# A nanobody interface on TusB

A phenylalanine on a β-strand is the only aromatic residue at this site on TusB, a sulfurtransferase complex subunit from Marinospirillum. The binder is a 123-residue nanobody, numbered sequentially rather than by an antibody scheme. Every structure and binding outcome here is computed, not measured.

Target sequence: MASLHQLNAQHKLANCLKLLAKTDSLVLIEAAVALAVQADFLQQLPQGVSVFALSSDLQARGLLNNCSPAIQPLSDAEWVAASLEADRVCSW

Starting design: QVQLQESGGGLVQAGGSLRVSCAASGRTSSIGAMAWFRQAPGKEREFLAAMTRSGITGYGDSVRGRFTISRDYAKNSVDLQLDGLRPEDTAVYYCAADKLGLLSDREQLYQYWGQGTQVTVSS

Predicted structure:
């Protein structure tokens, strides 16, 4: 069973990491998208976690062009689809 | 880790049919969707079809009703039936998987890829 974690603020990352399993996915939304442009962010995650960021939030903050190549931007429609297909959604 | 292995490629005459299969192994519980792409020499990868874990399917425009995606639940494999093959269908056929269960034609959303299987259609 894989969970989809949604993180909306950078300061919540530490608590999210306590529950984030290797098979889970992490979607950065709202203010948390700033993590997508930080060089050391991915090193903090368990190996195997896939990381995404909401494209509309990246664009609103002027970060879309600076997003790490290991983090794929998602459209709003893709984010909704992922939430519907996930076994569990954990919002932070 | 998830490993994907394609099989079933080969040489077929125009108008013929072929079935390609994608077997998944490893931590397969993390797979949300499986998809088929193809790449002819000198061209970009092209989306063909995808299927979510829940069984929802999507097809690319290039298949035009000729290709059918299906699942073998016992083998946890996803197959693509290729009918009405033409020389233009000659390509390496790739299996891919994502964690999110997207029916997406964006190859960058797929985290796992097989090595590909060659399909060659002779005139």
């Amino acid at each position: 069973m894989a969970s989809l974690h949604q993180l909306n603020a950078q300061h919540k990352l530490a608590n999210c990491l306590k529950l984030l399993a290797k098979t889970d996915s992490l979607v950065l939304i709202e203010a948390a998208v700033a993590l997508a442009v930080q060089a050391d962010f991915l090193q903090q995650l368990p190996q195997g976690v896939s990381v995404f960021a909401l494209s509309s939030d990246l664009q609103a903050r002027g970060l879309l062009n600076n997003c790490s190549p290991a983090i794929q931007p998602l459209s709003d429609a893709e984010w909704v689809a992922a939430s519907l297909e996930a076994d569990r959604v954990c919002s932070w | 880790q998830v490993q994907l292995q394609e099989s079933g490629g080969g040489l077929v005459q125009a108008g013929g049919s072929l079935r390609v299969s994608c077997a998944a192994s490893g931590r397969t519980s993390s797979i949300g969707a499986m998809a088929w792409f193809r790449q002819a020499p000198g061209k970009e990868r092209e989306f063909l079809a995808a299927m979510t874990r829940s069984g929802i399917t999507g097809y690319g425009d290039s298949v035009r009703g000729r290709f059918t995606i299906s699942r073998d639940y016992a083998k946890n494999s996803v197959d693509l039936q290729l009918d009405g093959l033409r020389p233009e269908d000659t390509a390496v056929y790739y299996c891919a998987a994502d964690k999110l269960g997207l029916l997406s034609d964006r190859e960058q959303l797929y985290q796992y890829w097989g090595q590909g299987t060659q399909v060659t259609v002779s005139s």

The starting design has no reliably predicted position on the target.

## The CDR3 loop

With glycine 101 to lysine in CDR3, the binder is predicted to hold the target less firmly than the starting design. Lysine adds charge and restricts a flexible backbone, but neither version docks clearly enough to show which matters.

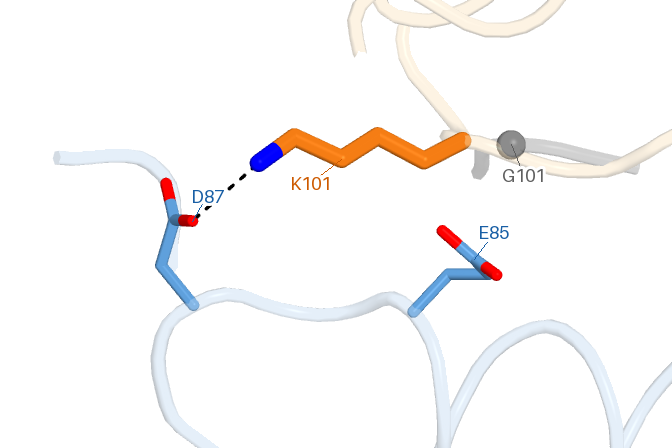
Glycine 101 to lysine, with the old residue gray, the new one orange, and target Glu85 and Asp87 blue. Here and below, any dashes link polar atoms that lie close in one sampled model; the text follows the consensus of the predictions, so the two can differ.

With leucine 109 to tyrosine, further along CDR3, the modelled binder appears to bind less tightly. The side chain becomes a larger ring with a hydroxyl, and the placement stays uncertain.

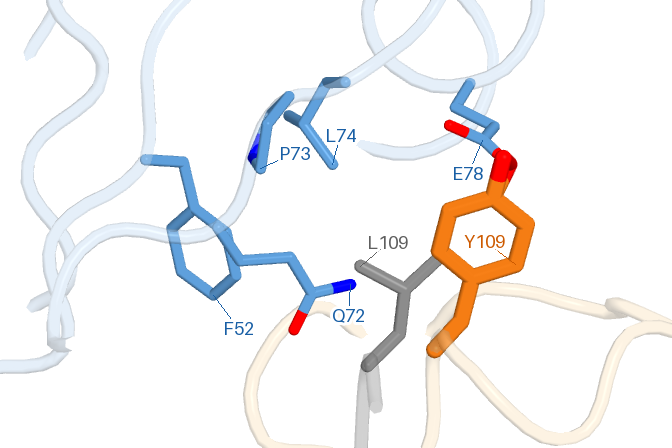
Leucine 109 to tyrosine, with target Phe52, Leu74 and Glu78.

Glycine 101 to tyrosine is a predicted loss for binding. No dependable contacts explain it. Since lysine also loses here, the loop may need glycine's small size or backbone freedom.

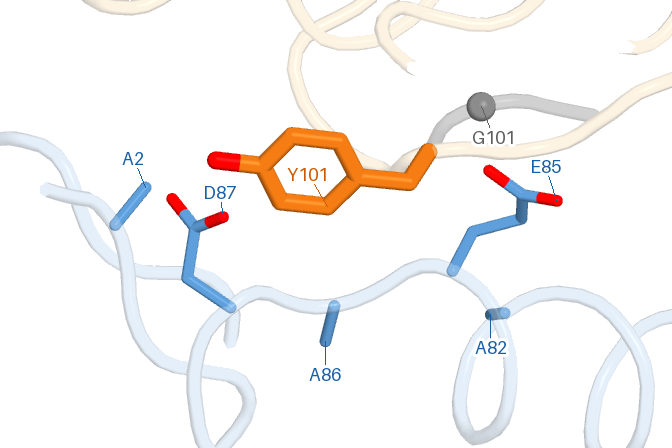
Glycine 101 to tyrosine, with target Ala82, Glu85 and Ala86.

Bearing the leucine 109 to phenylalanine mutation, the binder is expected to bind less strongly. Its placement is unresolved, but phenylalanine lacks tyrosine's hydroxyl, so the ring itself may be the difficulty.

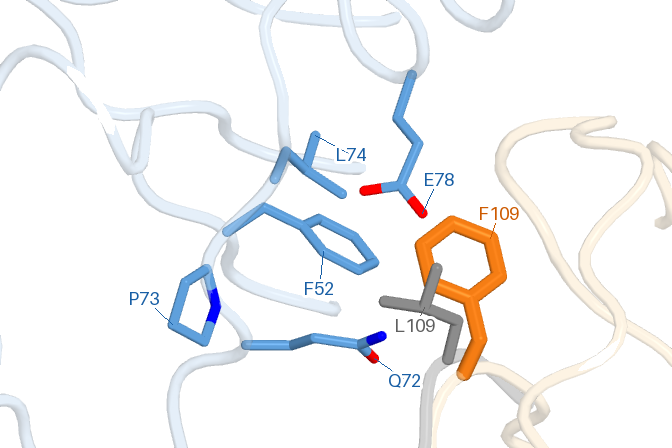
Leucine 109 to phenylalanine, with target Phe52, Pro73 and Leu74.

All told, the leucine 109 to glutamate design is computed to bind more weakly. A carboxylate replaces a hydrocarbon and would be costly to bury, though no trustworthy model shows where it sits.

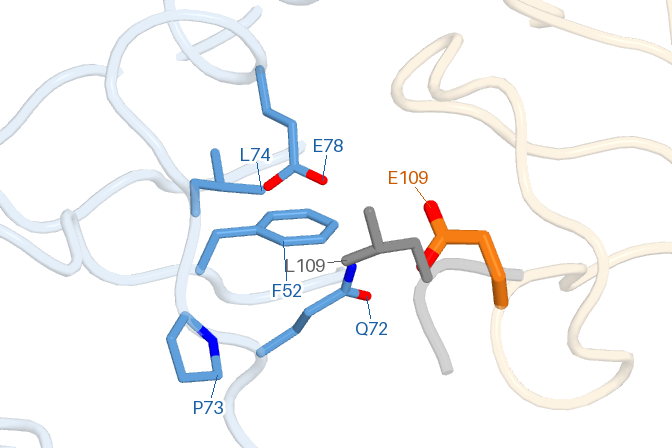
Leucine 109 to glutamate, with target Phe52, Gln72 and Glu78.

With glutamine 108 to valine in CDR3, the binder is predicted to hold the target about as firmly. The model now settles, with the small nonpolar valine against target Gln72, but this brings no clear advantage and the mutation is not kept.

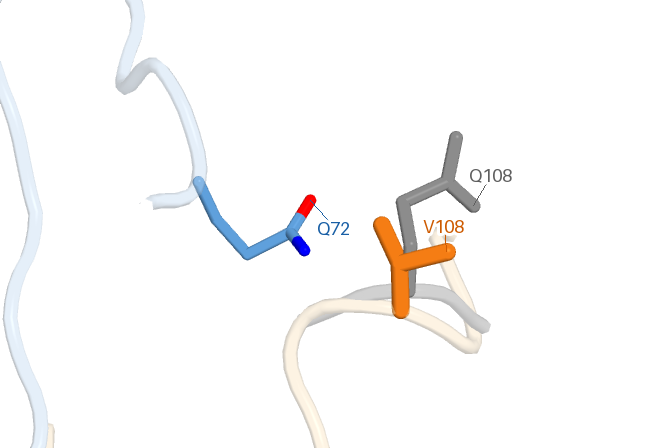
Glutamine 108 to valine, with target Gln72.

With arginine 106 to glutamine, also in CDR3, the modelled binder appears to bind less tightly. Glutamine can still form hydrogen bonds but has no positive charge. Neither version docks reliably, so no particular contact accounts for the loss.

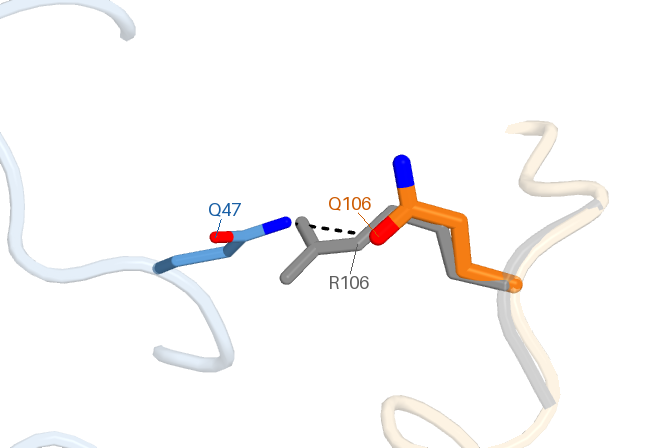
Arginine 106 to glutamine, with the old binder laid onto the new pose and target Gln47 drawn.

Arginine 106 to asparagine is a computed loss for binding. The placement remains uncertain, but the losses with both neutral amides suggest that arginine's charge or reach matters.

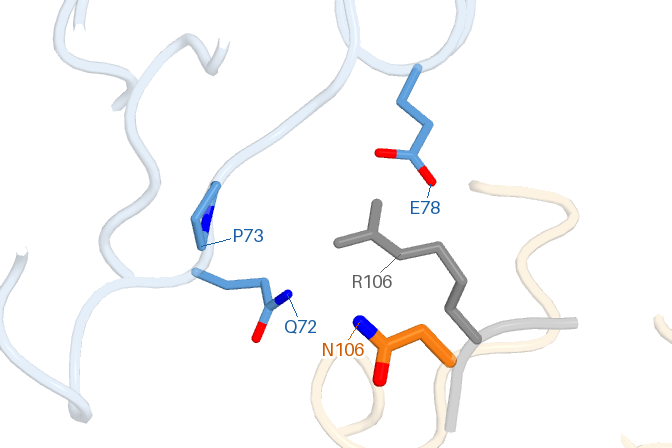
Arginine 106 to asparagine, with target Gln72, Pro73 and Glu78.

Bearing the leucine 109 to methionine mutation, the binder has roughly unchanged predicted strength. Methionine is flexible, nonpolar and close to leucine in size, which may explain the tolerance. No clear docking emerges, and the starting design remains the best design so far.

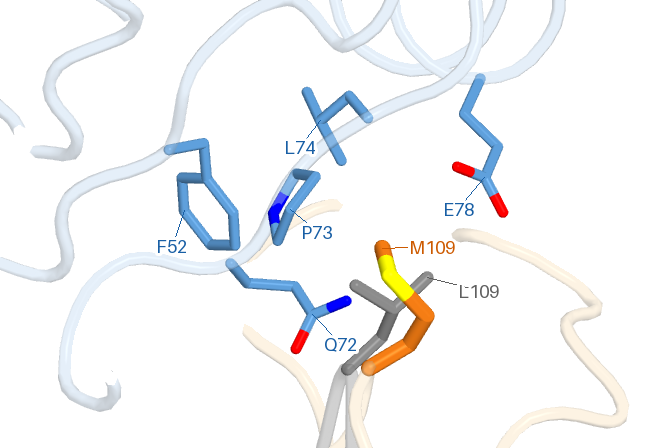
Leucine 109 to methionine, with target Phe52, Leu74 and Glu78.

## CDR2 and the target helix

The isoleucine 56 to lysine design is predicted to bind far more strongly. The previously unsettled binder takes a defined position, with Lys56 in CDR2 forming a salt bridge to Glu85 on a target helix. Isoleucine cannot pair with a carboxylate, so the new charge plausibly anchors the loop. This becomes the best design so far, and Lys56 is carried forward.

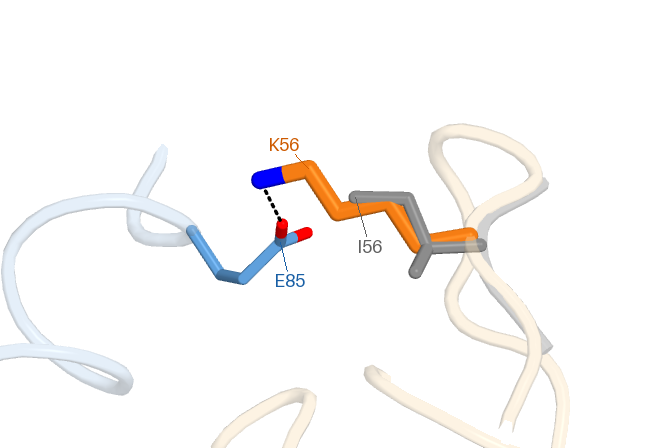
Isoleucine 56 to lysine, with target Glu85.

## CDR3 and the target strands

With leucine 109 to isoleucine, the binder is expected to hold the target less firmly than the Lys56 design. Leucine rests against target Phe52, whereas isoleucine only grazes Phe52 and Leu74. Branching nearer the backbone probably fits this surface less well. Binder Arg27 also comes near target Lys22, which may add repulsion.

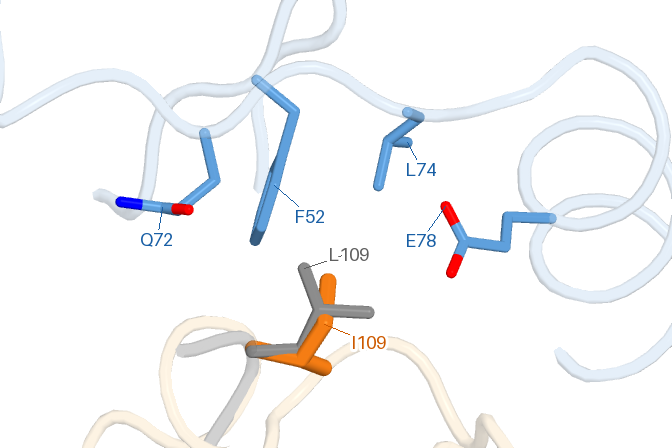
Leucine 109 to isoleucine, with target Phe52, Gln72 and Leu74.

With leucine 109 to tryptophan, the modelled binder appears to bind far less tightly. Leucine's contact with target Phe52 gives way to a complex with no dependable arrangement. The large indole is probably too bulky, in keeping with the phenylalanine and tyrosine results. Leu109 stays.

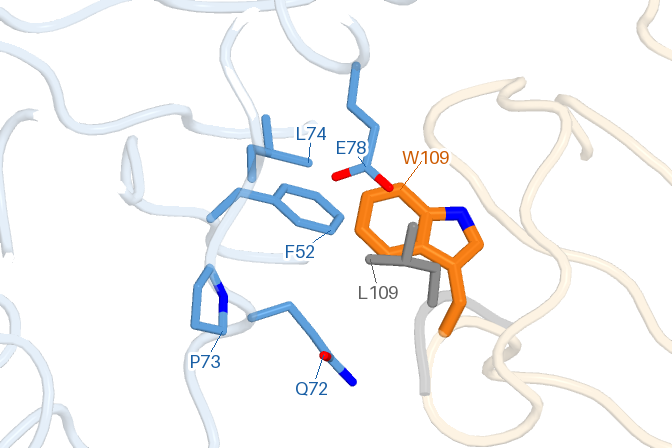
Leucine 109 to tryptophan, with target Phe52, Pro73 and Leu74.

Aspartate 98 to asparagine, at the start of CDR3, is a large predicted gain for binding. Neither side chain makes lasting contact with the target. Instead, neighbouring binder Lys99 now lies against target Ser50 and hydrogen-bonds to it, while binder Gln108 settles against target Gln72. Removing the negative charge may free Lys99 or reshape the loop. The design with Lys56 and Asn98 becomes the best design so far.

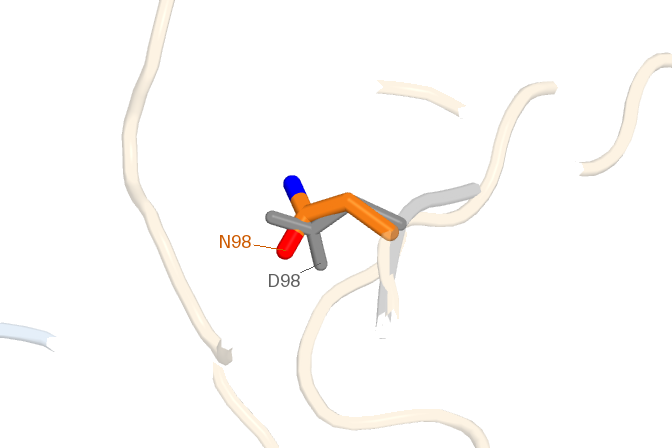
Aspartate 98 to asparagine, with no target residue close enough to be drawn.

## Around the helix glutamates

Bearing the arginine 106 to valine mutation, the binder is computed to bind far less strongly. Arginine lies along target Glu78, forms a salt bridge with it and hydrogen-bonds to the backbone of target Pro73. Valine loses all of this and merely brushes target Gln72. Together with the glutamine and asparagine results, this suggests a need for a long, positive side chain.

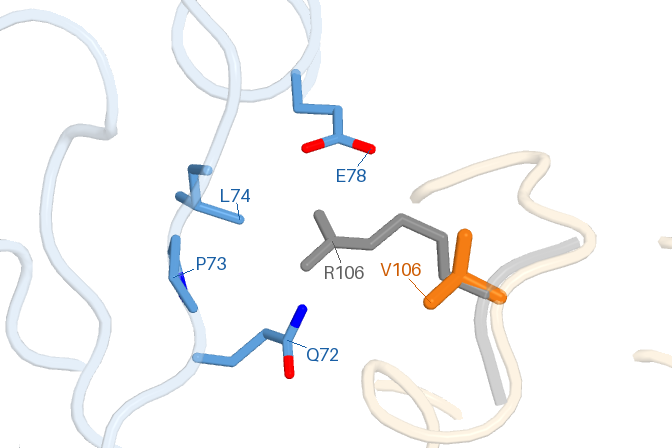
Arginine 106 to valine, with target Gln72, Pro73 and Glu78.

All told, the lysine 56 to arginine design is predicted to bind much as before. Both side chains form a salt bridge with target Glu85, so positive charge seems to matter more than the shape of the group carrying it. Lys56 stays.

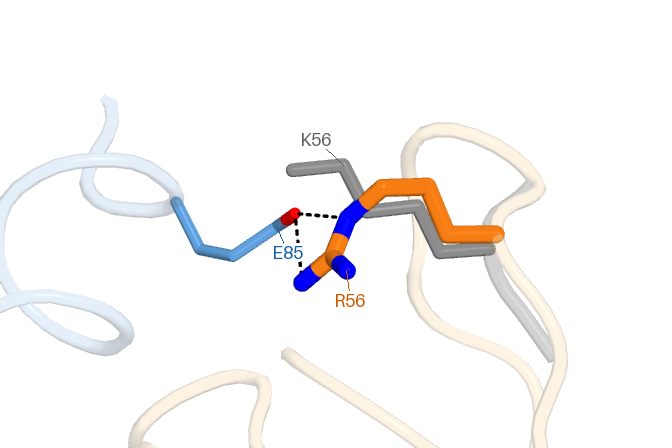
Lysine 56 to arginine, with target Glu85.

## Between strands and helix

With leucine 100 to glutamine in CDR3, the binder is expected to hold the target far less firmly. Leucine nestles against target Phe52 and Leu74 on the strands and Ala82 on the helix, while glutamine keeps only Phe52. Binder Lys99 also loses its packing against target Ser50, and a new contact between binder Leu109 and target Leu74 does not compensate. A polar amide probably suits this greasy patch poorly, and Leu100 stays.

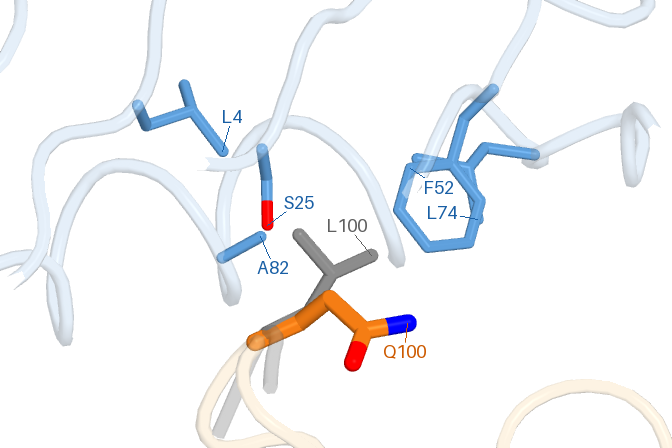
Leucine 100 to glutamine, with target Phe52, Leu74 and Ala82.

## The CDR1 and CDR2 loops

With serine 29 to valine in CDR1, the modelled binder appears to bind about as tightly. Both residues only skim target Met1 and Ala2, so the added nonpolar surface probably finds little to bury. The mutation is not kept.

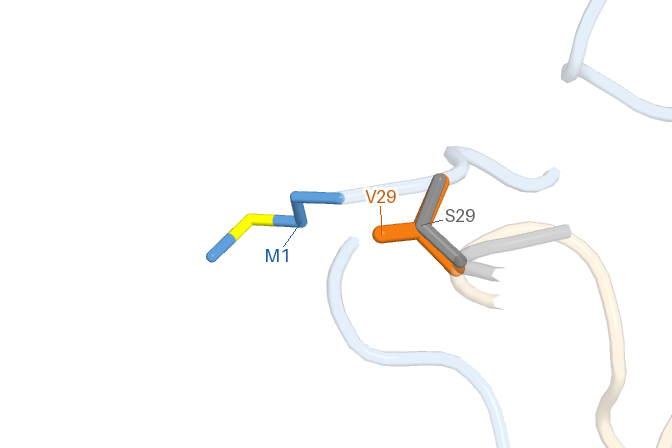
Serine 29 to valine, with target Met1.

Threonine 52 to serine in CDR2 is predicted to be roughly binding-neutral. Threonine sits against target Glu85, while serine, a methyl group smaller, scarcely reaches it. That packing seems to contribute little, and Thr52 stays.

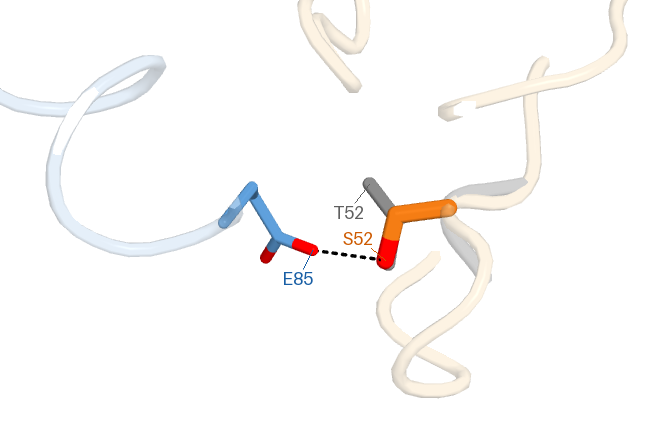
Threonine 52 to serine, with target Glu85.

## The whole interface

The best design overall combines isoleucine 56 to lysine with aspartate 98 to asparagine. It is predicted to bind far more strongly than the starting design, through a confidently modelled interface.

Final design: QVQLQESGGGLVQAGGSLRVSCAASGRTSSIGAMAWFRQAPGKEREFLAAMTRSGKTGYGDSVRGRFTISRDYAKNSVDLQLDGLRPEDTAVYYCAANKLGLLSDREQLYQYWGQGTQVTVSS

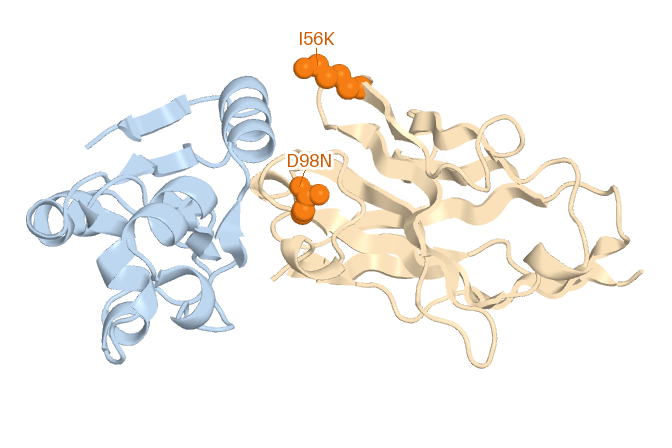
The whole final complex, with the target pale blue, the binder pale orange and the side chains that differ from the start as orange spheres.

The predictions favor a nonpolar centre flanked by positive charges. At the centre, binder Leu100 covers target Phe52, Leu74 and Ala82, and binder Leu109 also meets Phe52. Position 109 tolerates methionine, at least in the starting design. Binder Leu102, untested by mutation, lies along target Glu78, Ala81 and Ala82.

For the helix glutamates, the models favor long, positive partners: arginine at binder position 106 for target Glu78, and lysine or arginine at 56 for target Glu85, which also takes a hydrogen bond from binder Ser54. They prefer neutral asparagine to aspartate at binder position 98, beside Lys99 and its hydrogen bonds to target Ser50 and the Gly48 backbone.

In the binder, the predictions argue against aromatic, β-branched or acidic residues at 109, a polar amide at 100, and shorter neutral residues at 106. They also favor keeping Gly101, though that evidence comes from designs with uncertain placement. The mutations tried at 29, 52 and 108 make little predicted difference.